The target is a bacterial helix-turn-helix DNA binding domain protein.

Target sequence: MSVETGEFLAMVRRMLRAAGRRVAEADEVELSDLAALRNDVDEVIATAVTSWRSQGRSWATIGEALGISKQGAQQRYGRTPENEGTN

Starting antibody Fv, with VH and VL each numbered sequentially: VH: QVQLQQSGPGLVKPSQTLSLTCGISGDSVTGSSVLWNWLRQSPSRGLEWLGRTYYRSRWYNDYAVSMKSRITINPDTSRNQFSLQLNSVTPEDTAVYYCARIFEDKSLFDVEMLDVWGRGTLVTVSS VL: QSVLTQPPSASGTPGQRVTISCSGSSSNIGIFEVNWYQQVPGKPPKLLIYYDKHRSSGVSDRFSGSKSGTSASLAISGLQSEDEADYYCEATDYSSFGDVFGGGTKLTVL

Structure prediction before any mutation:
Amino acid sequence: MSVETGEFLAMVRRMLRAAGRRVAEADEVELSDLAALRNDVDEVIATAVTSWRSQGRSWATIGEALGISKQGAQQRYGRTPENEGTN
Amino acid sequence: QVQLQQSGPGLVKPSQTLSLTCGISGDSVTGSSVLWNWLRQSPSRGLEWLGRTYYRSRWYNDYAVSMKSRITINPDTSRNQFSLQLNSVTPEDTAVYYCARIFEDKSLFDVEMLDVWGRGTLVTVSS
Amino acid sequence: QSVLTQPPSASGTPGQRVTISCSGSSSNIGIFEVNWYQQVPGKPPKLLIYYDKHRSSGVSDRFSGSKSGTSASLAISGLQSEDEADYYCEATDYSSFGDVFGGGTKLTVL
């Protein structure tokens, strides 16, 4: 059985909420581990944006999806040292 | 006090669509800390969660994986209600159907609980 | 076949303490909170316990919940005749991407 992406993300959100509840009763190491997930989320968003760009989607469309301006999306995801200076 | 009023036919023929409606009083279908669910109960399957609809800046649906090919749950903000449509029913869909509210308790990390239930509607699928 | 396993029946006499078990797995009770529902015949389920041990509004302190590992338990102390009902446990299950219930326990007060 396949699961729609929106339903998959809803379960991820419930797992994250459960992680917070567990960490609330755990030690300092687990709080650091939970906090580090911010970087993981940022990384997967960047990967998804890269894929959107390779499909020809505009920075305006990406900005709208992320709740930021076209220029903000370009600034955050189009400016890496490894980028070839694409327009 | 939040109350849920169910309505819809109690007899449906095989291959037809089961349609039920749940009216909400004392709360809003667009509530920011609530989700609006359909469940069913039968002797052979027990209690089963079918799906939900809820509003968080836009409308979302979550459907049980086993049901998603046949189920639709829609809100109606003008009537403050939400509906269930289950397509292509068979006698195995005979059950008491419930609408129910999930409340997300912000003080407990948004833990979810089915805190308000409708009275239930027996739907029999038979020729 | 319910995903969460409960004994099909339980019994006690007035004043006794009874417990109802709920056995799950690492994909549900091992990760997520357990809720308990009471169902009197002919009526819908009613929320009894949420977040493993918190009583719903208006629920007697004779009812208590606990959880350990992949199992949960509902305890009823000072058993009364009005406690005769069906009791269901419930949890989120990530492997089926939804909510799952126990098969229910019919409590008889003798």
């Amino acid at each position: 059985m396949s699961v729609e992406t929106g339903e998959f993300l809803a379960m991820v959100r419930r797992m994250l909420r459960a992680a917070g509840r567990r960490v609330a009763e755990a030690d300092e190491v687990e709080l650091s581990d939970l906090a580090a997930l911010r970087n993981d989320v940022d990384e997967v968003i960047a990967t998804a944006v890269t894929s959107w760009r390779s499909q020809g989607r505009s920075w305006a469309t990406i900005g709208e999806a992320l709740g930021i301006s076209k220029q903000g999306a370009q600034q955050r995801y189009g400016r890496t040292p490894e980028n070839e200076g694409t327009n | 006090q939040v109350q849920l009023q169910q309505s819809g036919p109690g007899l449906v023929k095989p291959s037809q669509t089961l349609s039920l409606t749940c009216g909400i009083s004392g709360d809003s279908v667009t509530g920011s800390s609530v989700l609006w669910n359909w469940l069913r109960q039968s002797p052979s399957r027990g209690l089963e969660w079918l799906g939900r609809t809820y509003y968080r800046s836009r409308w979302y649906n979550d459907y049980a994986v086993s049901m998603k090919s046949r189920i639709t749950i829609n809100p109606d903000t003008s009537r403050n209600q939400f509906s269930l449509q289950l397509n292509s029913v068979t006698p195995e869909d005979t059950a008491v159907y419930y609408c129910a509210r999930i409340f997300e308790d912000k003080s407990l990390f948004d833990v979810e609980m089915l805190d308000v239930w409708g009275r239930g509607t027996l739907v029999t699928v038979s020729s | 076949q319910s995903v969460l396993t409960q004994p099909p029946s339980a019994s006690g006499t007035p004043g006794q303490r009874v417990t109802i078990s709920c056995s799950g797995s690492s994909s549900n009770i091992g990760i997520f909170e357990v809720n308990w529902y009471q169902q009197v015949p002919g009526k819908p389920p009613k929320l009894l316990i949420y977040y493993d041990k918190h009583r719903s509004s208006g629920v007697s302190d004779r009812f208590s919940g606990s959880k350990s590992g992949t199992s949960a338990s509902l305890a009823i102390s000072g058993l009364q005749s009005e406690d005769e009902a069906d009791y269901y446990c419930e949890a989120t299950d990530y492997s089926s991407f939804g909510d799952v219930f126990g098969g229910g326990t019919k409590l008889t007060v003798l």

All structures and effects on binding here are computed predictions, not measurements.

Is binding preserved in the VH D110N/E112R mutant?

Prediction: No, it is weaker than in the starting design, which remains the reference. In CDR-H3, Asp110 forms a salt bridge with target Arg17, and Glu112 grazes target Arg14. The mutant has no reliable pose. Trading negative charge for positive probably suits this arginine-rich helix poorly.

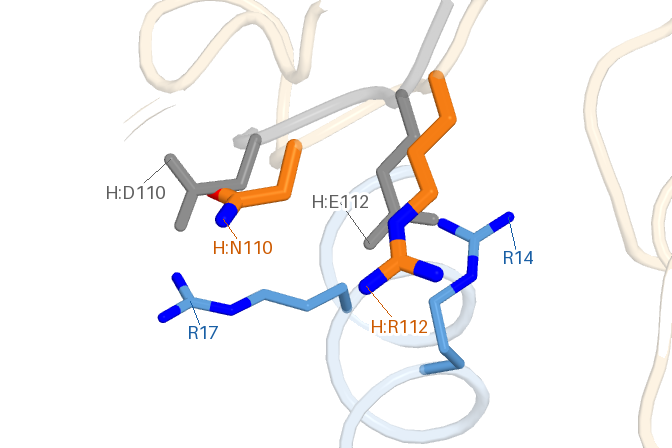
VH D110N and E112R beside target Arg14 and Arg17, with old side chains gray, new ones orange and target residues blue. These views use one predicted model apiece and draw its polar contacts as dashes; the description keeps to bonds found in a majority of the models.

Does the VH R52E plus VL Y94F/F97L mutant bind more tightly than the reference?

Prediction: No, binding is weaker. VH Arg52 sits near the like charge of target Arg14. In CDR-L3, Tyr94 rests on target Met11 and Met15, and Phe97 on target Val3, Phe8 and Met11. Trimming these aromatics may outweigh any relief from repulsion, but the mutant's pose is too uncertain to tell.

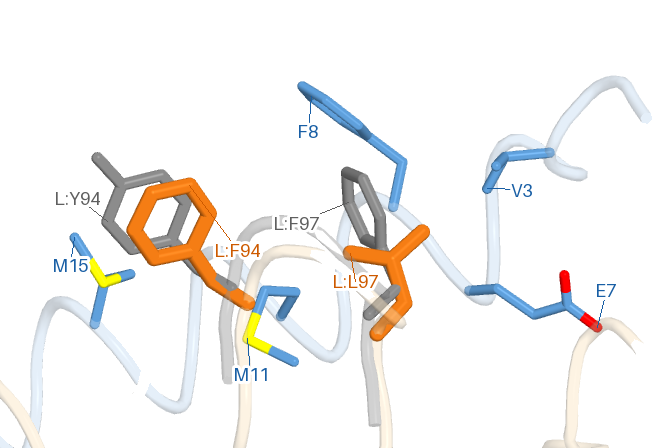
VL Y94F and F97L with target Val3, Phe8, Met11 and Met15.

How does VH F109Q with VL I31E/Y94V affect affinity?

Prediction: Affinity falls sharply. VH Phe109 lies against target Gly20, Arg21 and Ala24, while VL Ile31 and Tyr94 cover target Met15. Making these side chains polar or smaller plausibly removes hydrophobic packing, though no dependable pose emerges.

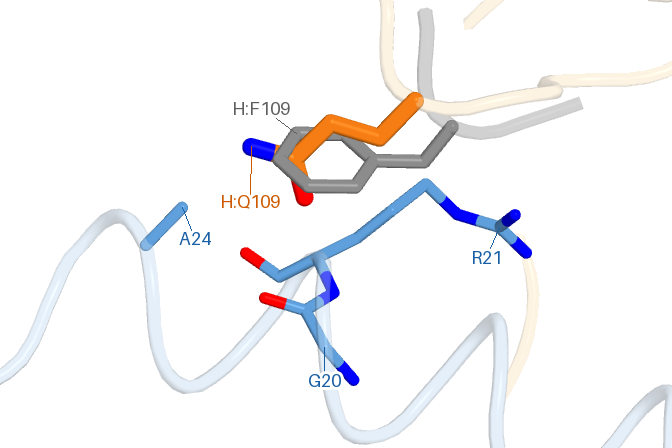
VH F109Q with target Gly20, Arg21 and Ala24.

Does binding survive the VL I31R mutation?

Prediction: No, it is greatly reduced, and the model cannot place the mutant reliably. Ile31 in CDR-L1 contacts target Met15. Both charged replacements appear in much poorer mutants, suggesting that this site needs a nonpolar side chain.

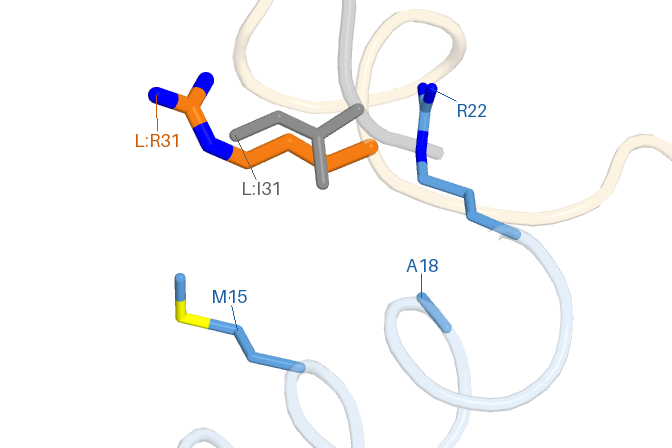
VL I31R with target Met15, Ala18 and Arg22.

Does VH E104G with VL G98K give tighter binding than the reference?

Prediction: No, binding weakens and the pose becomes uncertain. VH Glu104 pairs with target Arg13, and VL Gly98 skims target Met11. Removing an acid and adding a lysine are both plausible liabilities against a basic surface.

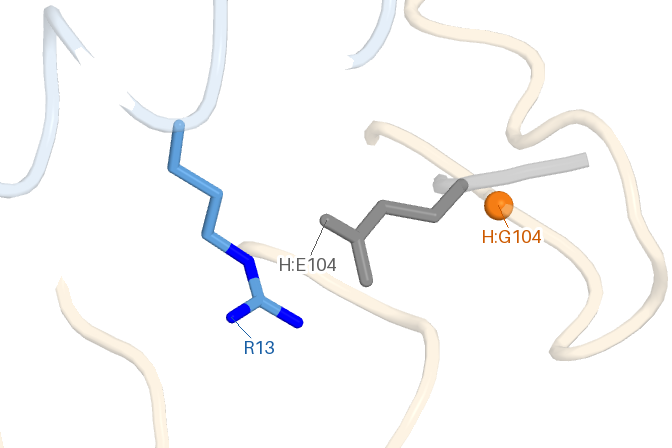
VH E104G with target Arg13.

What does VL T92I do to affinity?

Prediction: Affinity increases, and this mutant becomes the reference. Thr92 in CDR-L3 contacts target Met11, whereas isoleucine reaches both Met11 and Arg14. Its larger, nonpolar side chain probably fits better against the methionine and the arginine's hydrocarbon stem. VL Asp99 takes over the salt bridge to target Arg14 from VH Asp62, and VH Lys68 loses its hydrogen bond to the backbone of target Ser2.

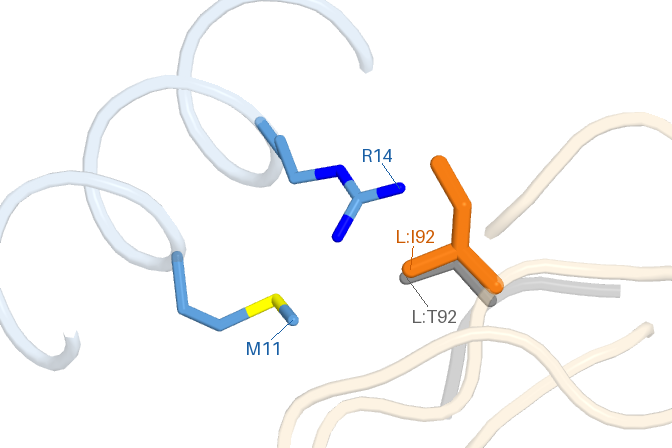
VL T92I with target Met11 and Arg14.

Is binding maintained with VH F109D/D110T and VL D99E?

Prediction: No, it is reduced. VL Glu99 keeps the salt bridge to target Arg14, but the new CDR-H3 residues let go of target Arg17, Arg21 and Ala24. VL Tyr94 also leaves target Met15. A new backbone hydrogen bond between VH Asp105 and target Arg17 apparently cannot compensate.

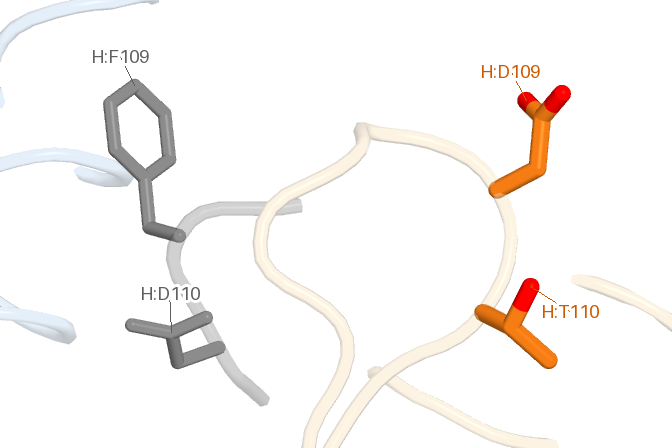
VH F109D and D110T, with the old binder overlaid on the new pose and no target residue close enough to draw.

Does the VH F109N plus VL F32G/I92E/G98E mutant bind more tightly than the reference?

Prediction: No, it binds more weakly, in a shifted pose. VH Asn109 still holds target Arg21, and VL Glu92 pairs with target Arg14, but VL Gly32 and Glu98 make no lasting contact. VL Phe97 leaves target Val3 and Phe8, while VL Tyr94 moves from target Met11 toward Ala18 and Arg21. The new polar contacts seem a poor exchange for the lost packing.

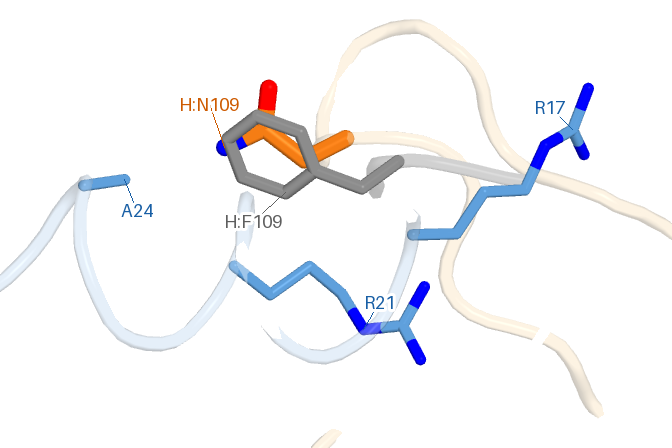
VH F109N with target Arg17, Arg21 and Ala24.

What effect does VL F32L have on affinity?

Prediction: Affinity drops steeply, with no trustworthy pose. Phe32 in CDR-L1 spans target Arg14, Met15 and Ala18. Leucine is also hydrophobic, so the size and flat face of the ring probably matter.

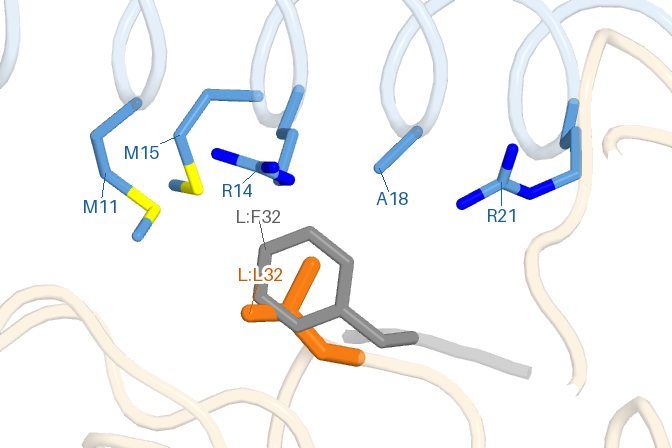
VL F32L with target Arg14, Met15 and Ala18.

Is binding preserved in the VL G98L mutant?

Prediction: No, it is reduced. Gly98 in CDR-L3 only brushes target Met11 and Arg14, and leucine finds no stable contact. The contacts explain little, but lysine and glutamate also appear in weaker mutants, so the loop may need glycine's flexibility.

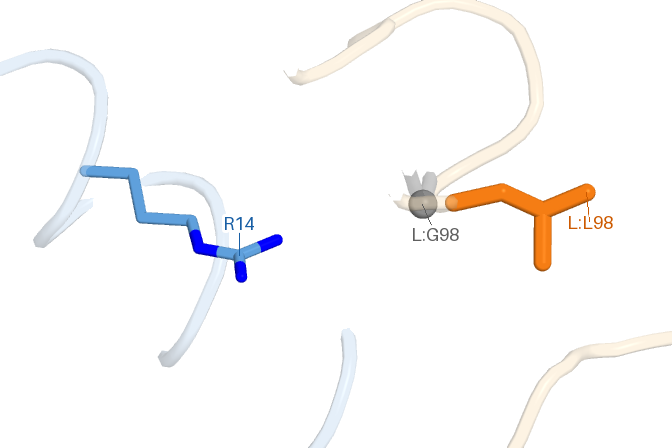
VL G98L with target Arg14.

Does VH R52N tighten binding relative to the reference?

Prediction: No, binding is essentially unchanged, and the reference stays. Asparagine removes a positive charge in CDR-H2 near target Arg14, but makes no contact itself. VL Asp99 loses its salt bridge to that arginine, so the effects may cancel.

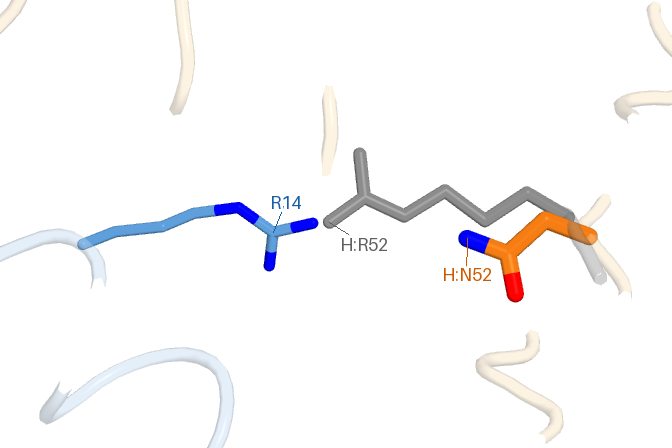
VH R52N with target Arg14.

How does affinity respond to VH R52S with VL G30E/F32D/D99T?

Prediction: Affinity decreases. VL Glu30 keeps the backbone hydrogen bond to target Arg22, and VL Asp32 trades the ring's broad packing for a salt bridge to target Arg21. VH Ser52 and VL Thr99 make no lasting contact, though VH Asp62, VH Glu112 and VL Tyr94 engage target Arg14. Given the result for VL F32L, the missing ring is a likely cause.

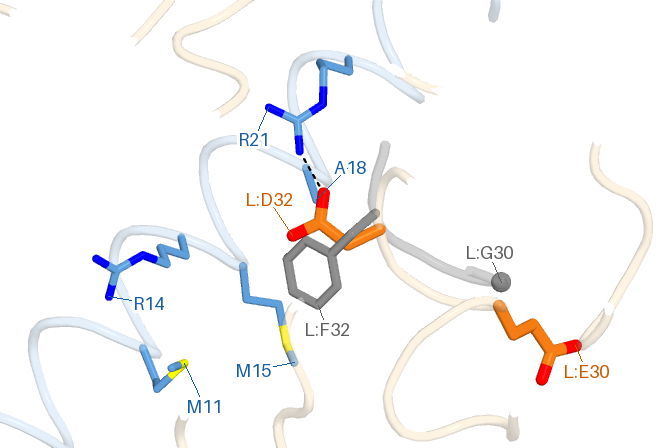
VL G30E and F32D with target Arg14, Met15, Ala18 and Arg21.

Does binding hold up with VH E104G alone?

Prediction: No, it is reduced. The salt bridge to target Arg13 disappears and glycine puts nothing in its place. This isolates a mutation earlier paired with VL G98K and suggests that the CDR-H3 acid is useful.

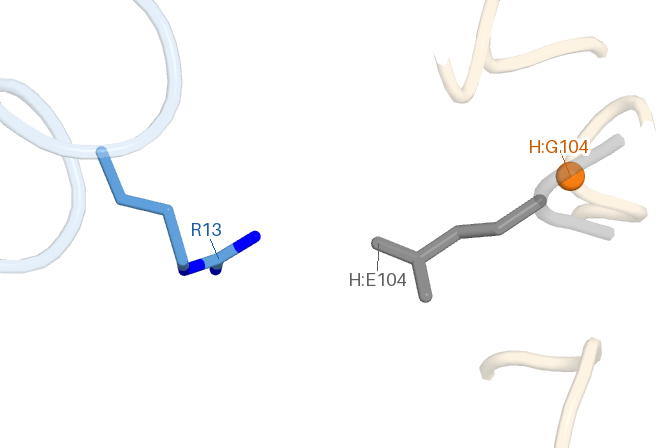
VH E104G with target Arg13.

Does the VL I31V/D99N mutant bind more tightly than the reference?

Prediction: Yes, and it becomes the new reference. VL Val31 keeps the nonpolar contact with target Met15. VL Asn99 gives up the salt bridge to target Arg14, which now pairs with VH Asp62 and rests against VH Glu112, although Asp62 also nears the like charge of target Glu7. The rearrangement may help, but neither mutation can be credited alone.

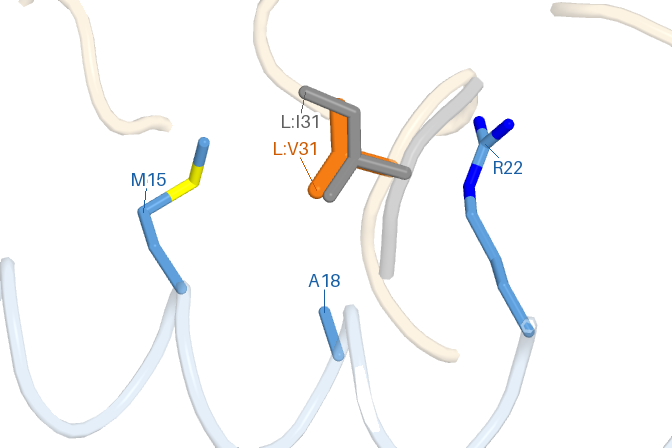
VL I31V with target Met15, Ala18 and Arg22.

What do VH Y54F and VL F32D/D93A do to affinity?

Prediction: Affinity falls sharply, and the pose is unreliable. VH Tyr54 and VL Asp93 only graze target Ala10 and Met11, respectively. Losing the VL Phe32 ring from target Arg14, Met15 and Ala18 is again the likeliest explanation.

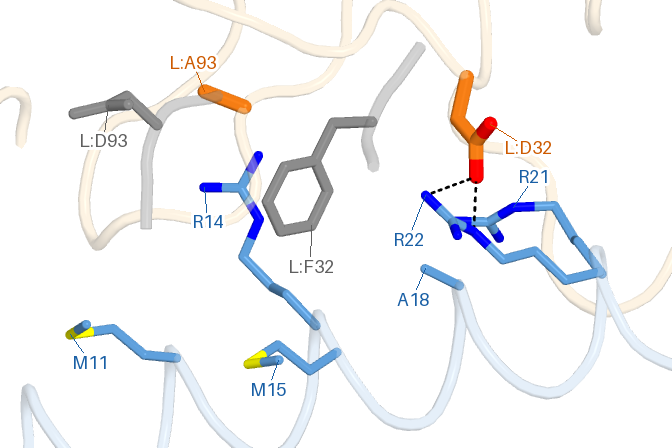
VL F32D and D93A with target Met11, Arg14, Met15 and Ala18.

Is binding retained with VH K106E/D110G and VL H54R?

Prediction: Retained and improved, so all three mutations enter the reference. VH Lys106 has no stable contact, whereas glutamate forms salt bridges with target Arg13 and Arg17. This charge reversal may more than replace the bridge lost with VH Asp110, whose glycine successor only skims target Arg17 and Arg21. VH Phe109 slips off target Gly20 and Ala24, and VL position 54 stays out of contact.

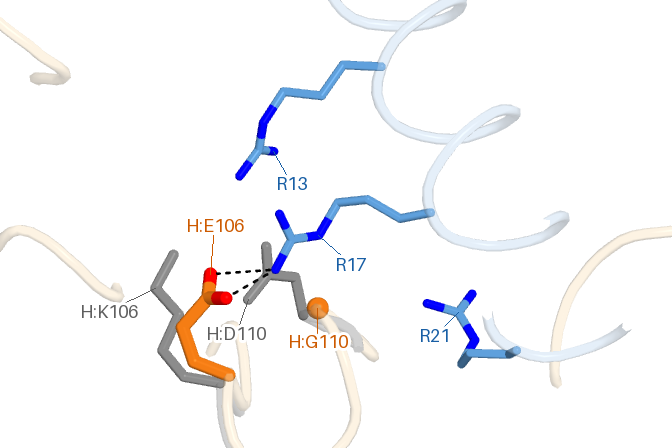
VH K106E and D110G with target Arg13, Arg17 and Arg21.

Does the VH L35Y/F109G/G110W plus VL S96L mutant bind more tightly than the reference?

Prediction: Yes, and all four mutations are kept. In CDR-H1, Leu35 just reaches target Arg14, while tyrosine hydrogen-bonds to target Arg17. VH Trp110 lies against Arg17 too, and VH Gly109 keeps the backbone hydrogen bond to target Arg21 despite losing the ring. VL position 96 stays out of contact. VL Asn99 gains a hydrogen bond to target Arg14, while the salt bridges from VH Asp62 to Arg14 and VH Glu106 to Arg17 disappear. Aromatic enclosure of target Arg17 plausibly drives the gain, though no mutation is tested singly.

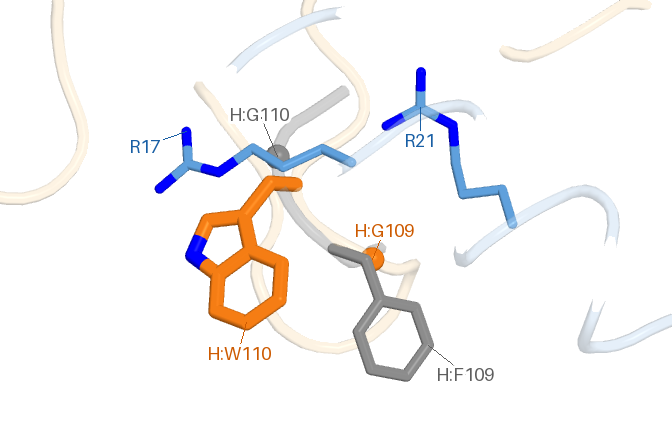
VH F109G and G110W with target Arg17 and Arg21.

This mutant is the best design overall, with a confidently modelled interface and predicted binding far better than at the start. It carries VH L35Y, K106E, F109G and D110W, and VL I31V, H54R, T92I, S96L and D99N.

Final sequence: VH: QVQLQQSGPGLVKPSQTLSLTCGISGDSVTGSSVYWNWLRQSPSRGLEWLGRTYYRSRWYNDYAVSMKSRITINPDTSRNQFSLQLNSVTPEDTAVYYCARIFEDESLGWVEMLDVWGRGTLVTVSS VL: QSVLTQPPSASGTPGQRVTISCSGSSSNIGVFEVNWYQQVPGKPPKLLIYYDKRRSSGVSDRFSGSKSGTSASLAISGLQSEDEADYYCEAIDYSLFGNVFGGGTKLTVL

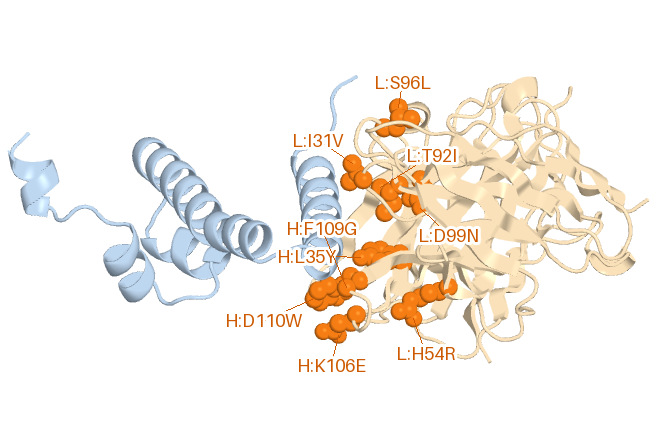
The final complex, with the target pale blue, the binder pale orange and side chains that differ from the start as orange spheres.

Against this target, the predictions favor a hydrophobic center. VL Phe32 covers target Arg14, Met15 and Ala18, while VL Ile92, Tyr94 and Phe97 gather around target Met11, with Phe97 reaching Val3 and Phe8. VL position 31 does best small and nonpolar, and VL position 98 as glycine.

Around this center, the predictions favor acids and aromatics together on the target's arginines. Target Arg17 takes VH Glu104, Tyr35 and Trp110; Arg21 takes VL Glu33 and Tyr51; and Arg14 takes VH Glu112 and VL Asn99. Backbone hydrogen bonds to target Arg21 and Arg22 involve VH position 109 and VL position 30, where glycine suffices. At the edge, VH framework residues Val65 and Lys68 meet target Met1 and Glu7.

The predictions disfavor replacing VL Phe32, charging VL position 31, removing the VH Glu104 acid, and giving up central packing for an extra salt bridge.